The surface this binder covers on its target, a histidine phosphatase superfamily (Branch 1) protein from Alteromonadales, is mostly loops, with exposed phenylalanines lying among charged and polar side chains. Every structure and binding effect below is a prediction, however plausible, and none has been measured.

Target: MKGLIGSLLVLLATLHSPLAGADSAPSADVTQASMPLVVFLVRHAEKQQPGKDPELTQEGRDRARDLANLLQSAQIEAVHSTDFARTRATAGPTAAALNIELSLYDPFKLKAFANTLKRRGGRHLVVGHSNTTPALVTLLGGEAGDSIDDASEFDRLYVITQGGGVVETVLLRYGEP

Starting binder: QEEEEESEPKEYEIQGKTITVYPKPFIDPFTGRTYYEGEDKDGNIVRAWRVDPDDPNKFIIFY

Folding the sequences together gives this model.
Amino acid sequence: MKGLIGSLLVLLATLHSPLAGADSAPSADVTQASMPLVVFLVRHAEKQQPGKDPELTQEGRDRARDLANLLQSAQIEAVHSTDFARTRATAGPTAAALNIELSLYDPFKLKAFANTLKRRGGRHLVVGHSNTTPALVTLLGGEAGDSIDDASEFDRLYVITQGGGVVETVLLRYGEP
Amino acid sequence: QEEEEESEPKEYEIQGKTITVYPKPFIDPFTGRTYYEGEDKDGNIVRAWRVDPDDPNKFIIFY
């Protein structure tokens, strides 16, 4: 422990309630300090068959480029992928466009990875799989909703924001359906 | 089941799907974990990892 009381700074920020007089401050839910966090989560794009570690199809490569274009102004600071050809290739265009070295994460250690993201804060792209991506949404405190259809769905973009003790989930669709 | 170096594939129920798992082990160089090749009923190739030391028949697949 570095003896940093950064948590108190976040707690003091909850005093941003503008009301003087009528309403009580919205202070009840901000006892827990957190760094501002934005995580963009996708499953890998369309992949070839068959093979042990299939590459993306041309459609999948197009989707990976669409993702990079979509995220070009999102101020992403880190790009994360599991170690599969399809996930690395989905993440690749975004990492390259931003001149960011791709980071690998272990899909067996999703809770630890989620905790690392929450602790560091910042803006991240995370590329995973039809089972790990919704699981990670939940581990970040978000709302995963319906399961991903692994046969046909490659177009979900989850956006998780965390700040001031509040976690929000937005589900978007991107690229061709 | 533990160290039986069977040369025959076996069927398992993994995440609600029937997967034929082949007995040759592979090492994932990033995680150091052991995985096996598997095949679903449609012939799609998957990787199946053993995940539970107390249940050697339990696998996970990343789709």

At the outset, binder Phe62 nestles among target Phe84, Pro107, Phe108, His129 and Thr132, while binder Phe30 lies against target Asp83, Leu104, Tyr105 and Asp106. Each variant is compared with the parent, the best design so far, and its swaps carry forward only if it becomes the new parent.

With I45M and Y63R, computed binding goes down. Binder Met45 touches target Gly51 as isoleucine did, and binder Arg63 adds a salt bridge to target Asp150 and a backbone hydrogen bond to target Arg43. Binder Arg47 loses its hydrogen bond to the target Lys52 backbone, but the contacts do not clearly explain the decline.

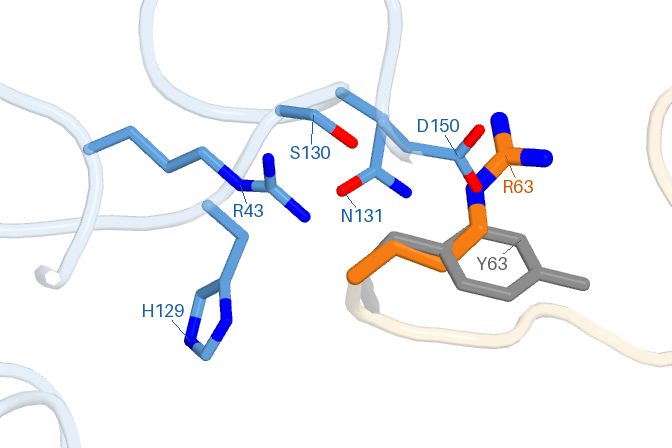
Y63R near target Arg43, Ser130 and Asp150, with the old side chain gray, the new one orange and target residues blue. The close-ups each come from a single predicted structure, whose polar contacts are dashed; the description keeps to bonds found in a majority of the models.

Combining N44F, I61Y and F62W is expected to reduce affinity greatly. The binder can no longer be placed reliably. Tryptophan may be too large for the pocket that holds binder Phe62, though the other new rings could share the blame.

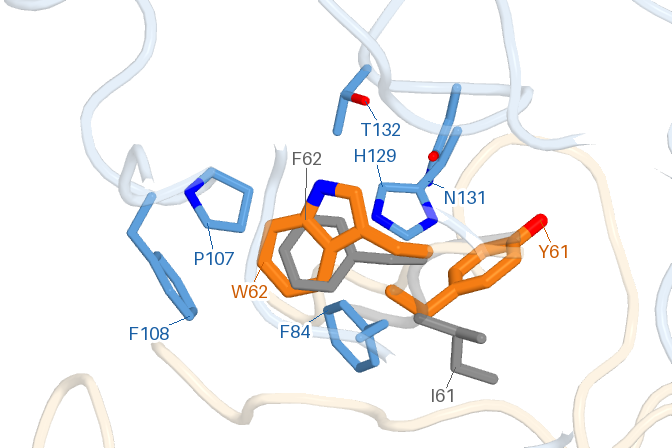
F62W and I61Y beside target Phe84, Phe108, His129 and Asn131.

E37Y, R47K and W49I together send computed binding sharply down, leaving the binding mode uncertain. In the parent, binder Glu37 and Arg47 hold target Lys52 by its charge and its backbone, and binder Trp49 spans target Phe84 and Phe108. Disturbing both areas at once may be too costly.

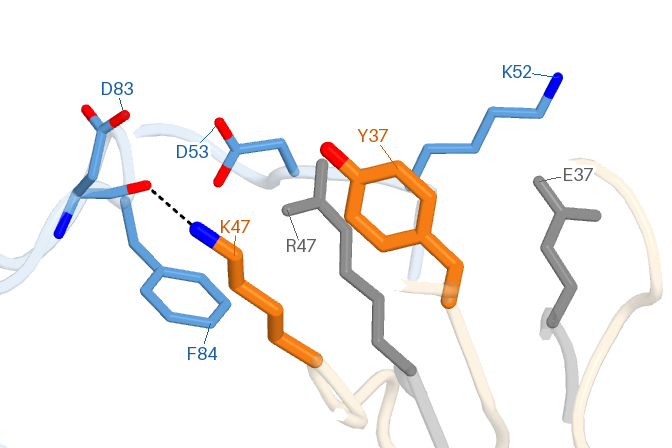
R47K and E37Y near target Lys52 and Asp53.

For E37Y, I60K and Y63E, computed binding goes far down, and no dependable complex emerges. Possible causes include removing the salt bridge from binder Glu37 to target Lys52 and putting a charge where binder Ile60 meets target Phe108.

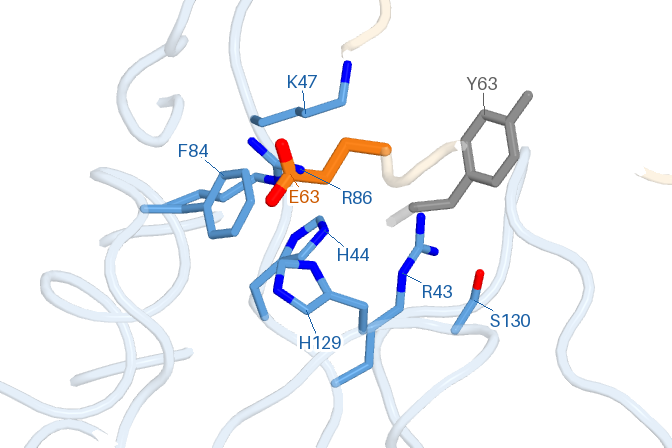
Y63E, with the variant laid onto the parent's pose, near target Arg43, His44, Arg86 and Ser130.

The pair K17W and I61V is expected to reduce affinity. Binder Val61 keeps the backbone hydrogen bond to target Asn131, but binder Trp17 merely rests against target Asp150, where lysine formed a salt bridge. The missing charge pair is a likely cost, and binder Arg47 also releases the target Lys52 backbone.

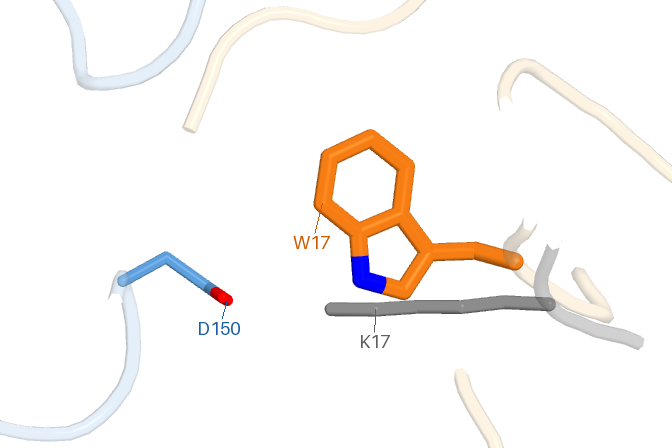
K17W beside target Asp150.

With P29K and Y63Q, computed binding goes up, and this variant becomes the parent. Binder Gln63 retains the backbone bonds to target Ser130, adds one to target Arg43 and hydrogen bonds to target Asp150. An amide plausibly suits this polar spot better than a bulky ring. Binder Lys29 has no lasting target contact, though it could act indirectly. Elsewhere, binder Ile45 now touches target Lys52, whose backbone bond to binder Arg47 is lost.

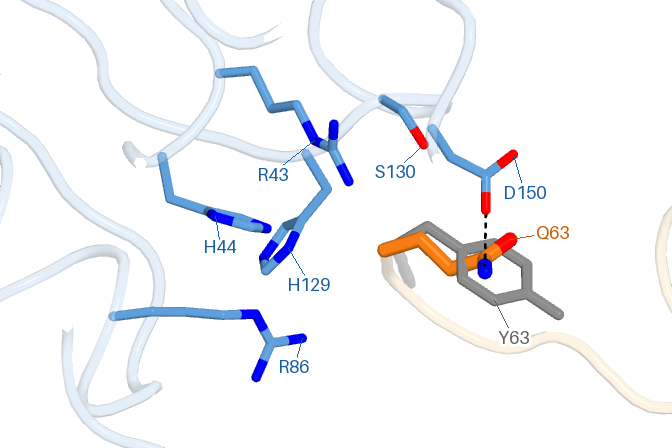
Y63Q among target Arg43, Ser130 and Asp150.

Adding P25R, R47E and Q63E is expected to enhance affinity, so all three carry forward. Binder Glu47 trades arginine's salt bridge with target Asp53 for a bond to that residue's backbone and contact with target Lys52. The backbone of binder Glu63 bonds to target Arg43 and His44 instead of Arg43 and Ser130. Nearby positive target residues may favor both acids, offsetting the like charge of target Asp150 beside Glu63. Binder Arg25 makes no consistent contact, and binder Arg33 loses a salt bridge to target Asp106. Glu63 also appeared in an earlier losing combination, which shows how hard it is to judge one swap within a group.

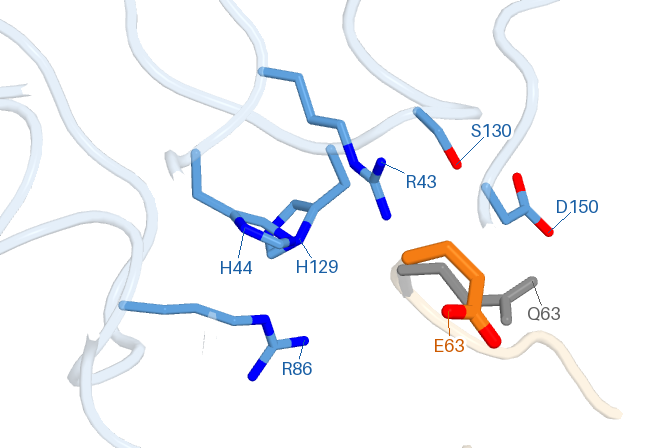
Q63E among target Arg43, His44, Arg86 and Asp150.

Computed binding goes down with F30I and R50N. Binder position 50 only grazes target Phe108 either way. Binder Ile30, however, gives up the ring's contacts with target Leu104, Tyr105 and Asp106 and scarcely reaches Asp83, suggesting that a branched side chain cannot replace the broad, flat one.

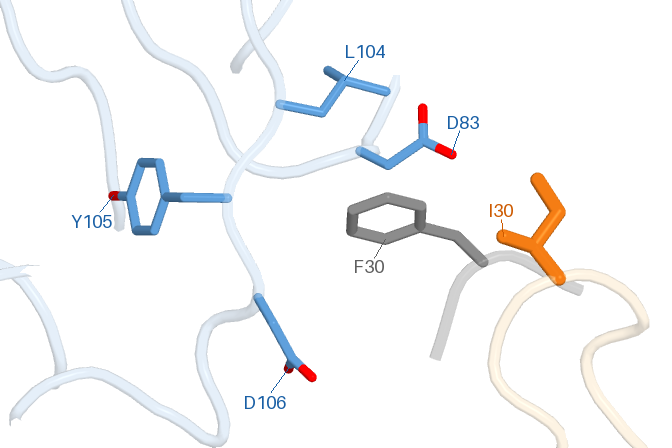
F30I beside target Asp83, Leu104, Tyr105 and Asp106.

The variant carrying T31N, R33W and I61T is expected to reduce affinity substantially. Binder Trp33 spreads from target Phe108 onto Asp106 and Pro107, and binder Thr61 keeps its backbone bond. Yet binder Asn31 leaves target Asp106, and binder Phe30 loses target Tyr105 and Asp106. The tryptophan may gain its contacts at the neighboring loop's expense.

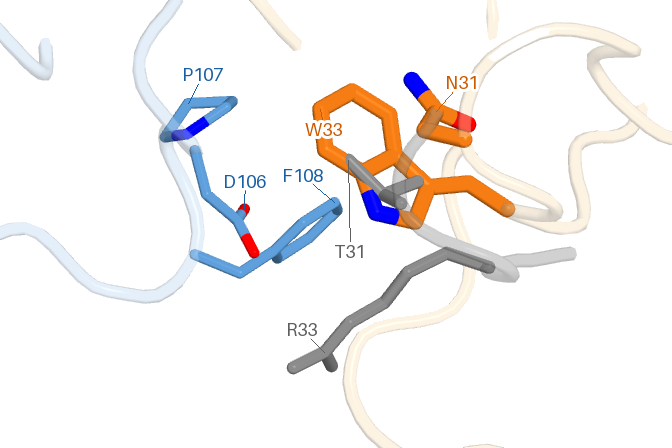
R33W and T31N by target Asp106, Pro107 and Phe108.

After F30W, R33Y and Y35E, computed binding goes down steeply. Binder Tyr33 stays on target Phe108, and binder Glu35 gains a salt bridge to target Lys52. Binder Trp30 abandons phenylalanine's patch for target Phe84, Pro107 and Phe108, so the larger ring seems a poor fit for the original site.

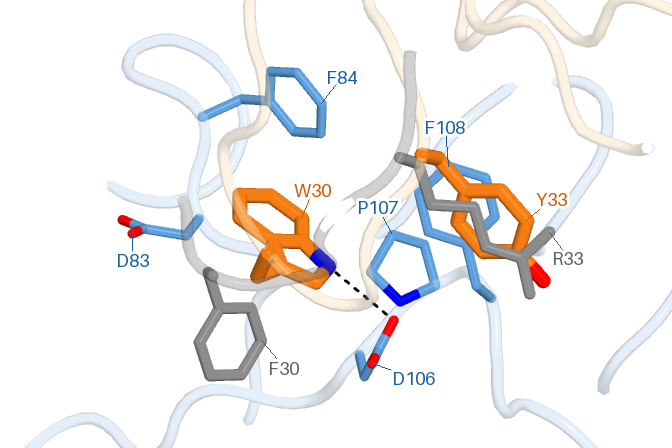
F30W and R33Y near target Asp83, Phe84 and Phe108, with the old binder laid onto the new pose.

Together, K17R, F62Q and E63F are expected to reduce affinity considerably. Binder Arg17 preserves the salt bridge to target Asp150. Binder Gln62 keeps most pocket contacts and bonds to target Asn131, but loses target Thr132 and puts a polar group among aromatic rings. Binder Phe63 shifts its backbone bonds from target Arg43 and His44 to Ser130. Either change at the binder's tail could be costly.

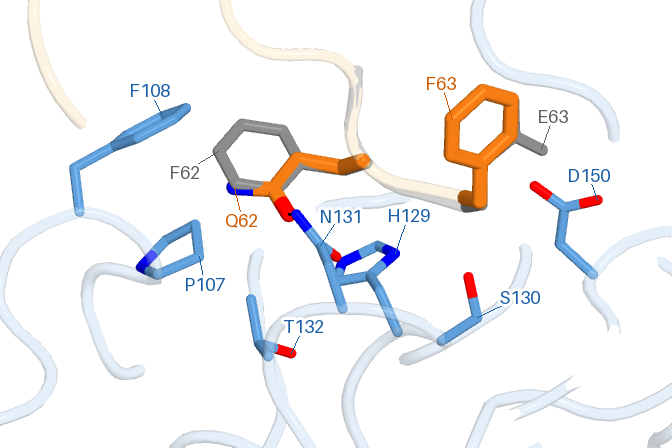
F62Q and E63F near target Phe108, Ser130, Asn131 and Thr132.

R33L with E63F also takes computed binding far down. Binder Leu33 still touches target Phe108, while binder Phe63 again lets go of target Arg43 and His44. The repetition points toward position 63, although E63F is never tested alone.

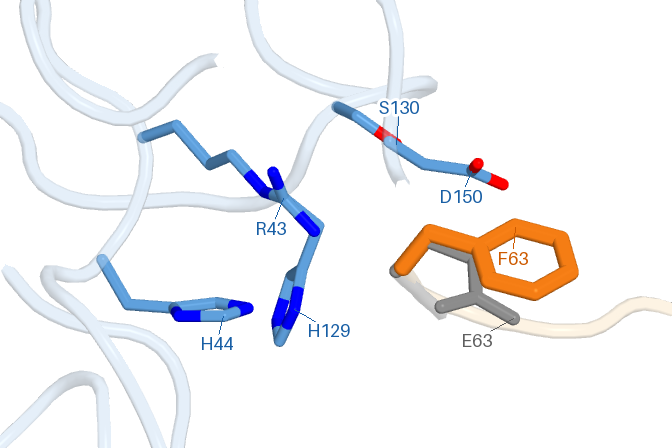
E63F among target Arg43, His44, Ser130 and Asp150.

With Y35K and I60V, computed binding goes up, and both swaps join the parent. Binder Val60 maintains contact with target Phe108 using a smaller hydrophobic side chain. Binder Lys35 loses tyrosine's contact with target Lys52, and binder Glu47 loses its bond to the target Asp53 backbone. These contacts do not explain the gain.

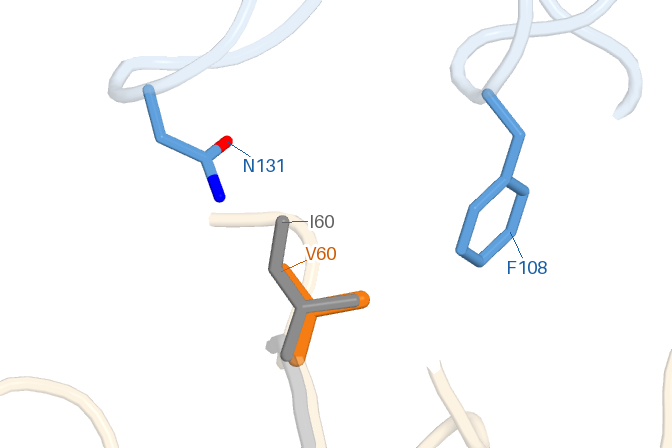
I60V near target Phe108 and Asn131.

Q15L plus E47T is expected to reduce affinity. Binder Leu15 makes fuller contact with target Asn131, and binder Thr47 bonds to the backbone of target Lys52, where glutamate lay against that residue. Removing a negative charge near the lysine may outweigh these additions.

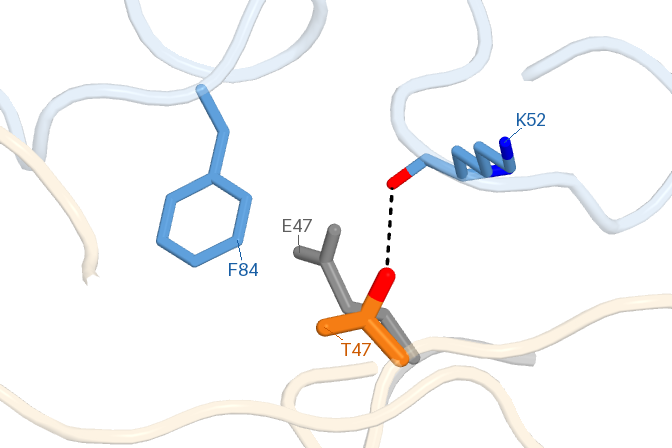
E47T near target Lys52 and Phe84.

N44I and E63L bring computed binding down. Binder Ile44 touches target Pro50 just as asparagine did. Binder Leu63 keeps the parent's backbone bonds to target Ser130 but loses those to Arg43 and His44. Relieving the repulsion from target Asp150 apparently does not make up for that.

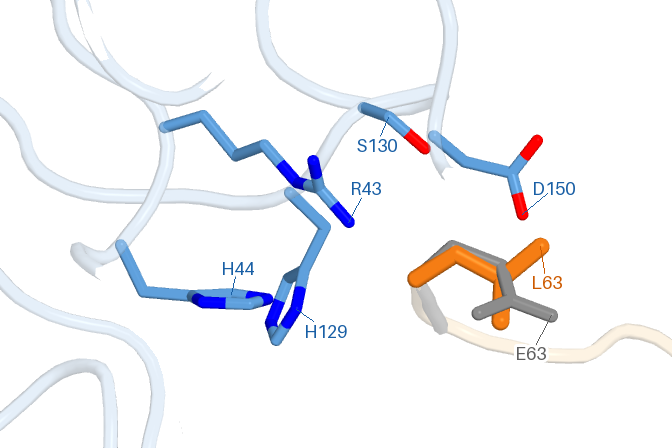
E63L among target Arg43, His44, Ser130 and Asp150.

The swaps F30H and N44M are expected to reduce affinity by a wide margin. Binder Met44 reaches target Gln49 as well as Pro50, but binder His30 only brushes target Asp83. Binder Thr31 comes off target Asp106, and binder Ile45 loses its backbone bond to target Gly51. The smaller, more polar ring probably covers the patch poorly, though methionine may contribute too.

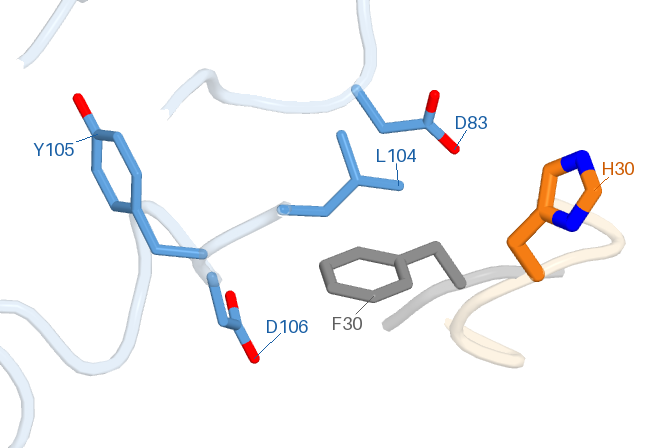
F30H beside target Asp83, Leu104, Tyr105 and Asp106.

With K17I, N44L and I61M, computed binding goes down heavily, and the binder's placement is too uncertain to read contacts from. Isoleucine cannot reproduce the salt bridge from binder Lys17 to target Asp150, which is one plausible cause.

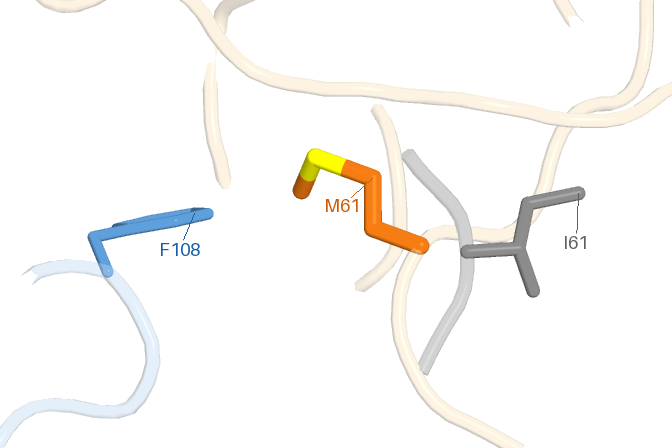
I61M near target Phe108.

The best design overall is the variant that added Y35K and I60V. Relative to the start it carries P25R, P29K, Y35K, R47E, I60V and Y63E, with far better computed binding and a confidently predicted interface.

Final binder: QEEEEESEPKEYEIQGKTITVYPKRFIDKFTGRTKYEGEDKDGNIVEAWRVDPDDPNKFVIFE

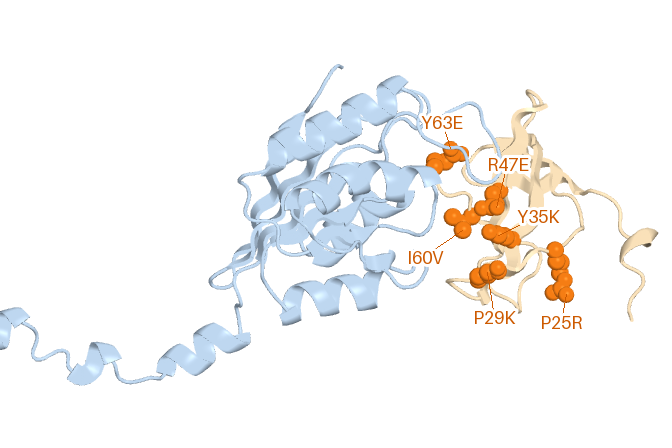
The whole final complex, with the target pale blue, the binder pale orange and side chains that differ from the start as orange spheres.

For this target, the predictions favor phenylalanine at binder positions 30 and 62, one lying across the target's Leu104 to Asp106 stretch and the other filling the pocket by Phe84 and Phe108. Binder Trp49, Arg33 and a compact hydrophobic residue at 60 help cover target Phe108, while binder Thr31 rests on target Asp106. Around them, the favored pattern is a positive residue at binder 17 for target Asp150, glutamate at 47 beside target Lys52, and glutamate at 63, with its backbone bonded to target Arg43, His44 and Ser130. The backbones of binder 45, 61 and 62 add bonds to target Gly51, Asn131 and Arg86, respectively.

Because the swaps come in groups, these individual preferences are inferences. With that caution, the predictions argue against resizing either phenylalanine or making it polar, against hydrophobic residues at 17 or 63, and against bulky additions that gain contacts while pulling binder Phe30 off its patch.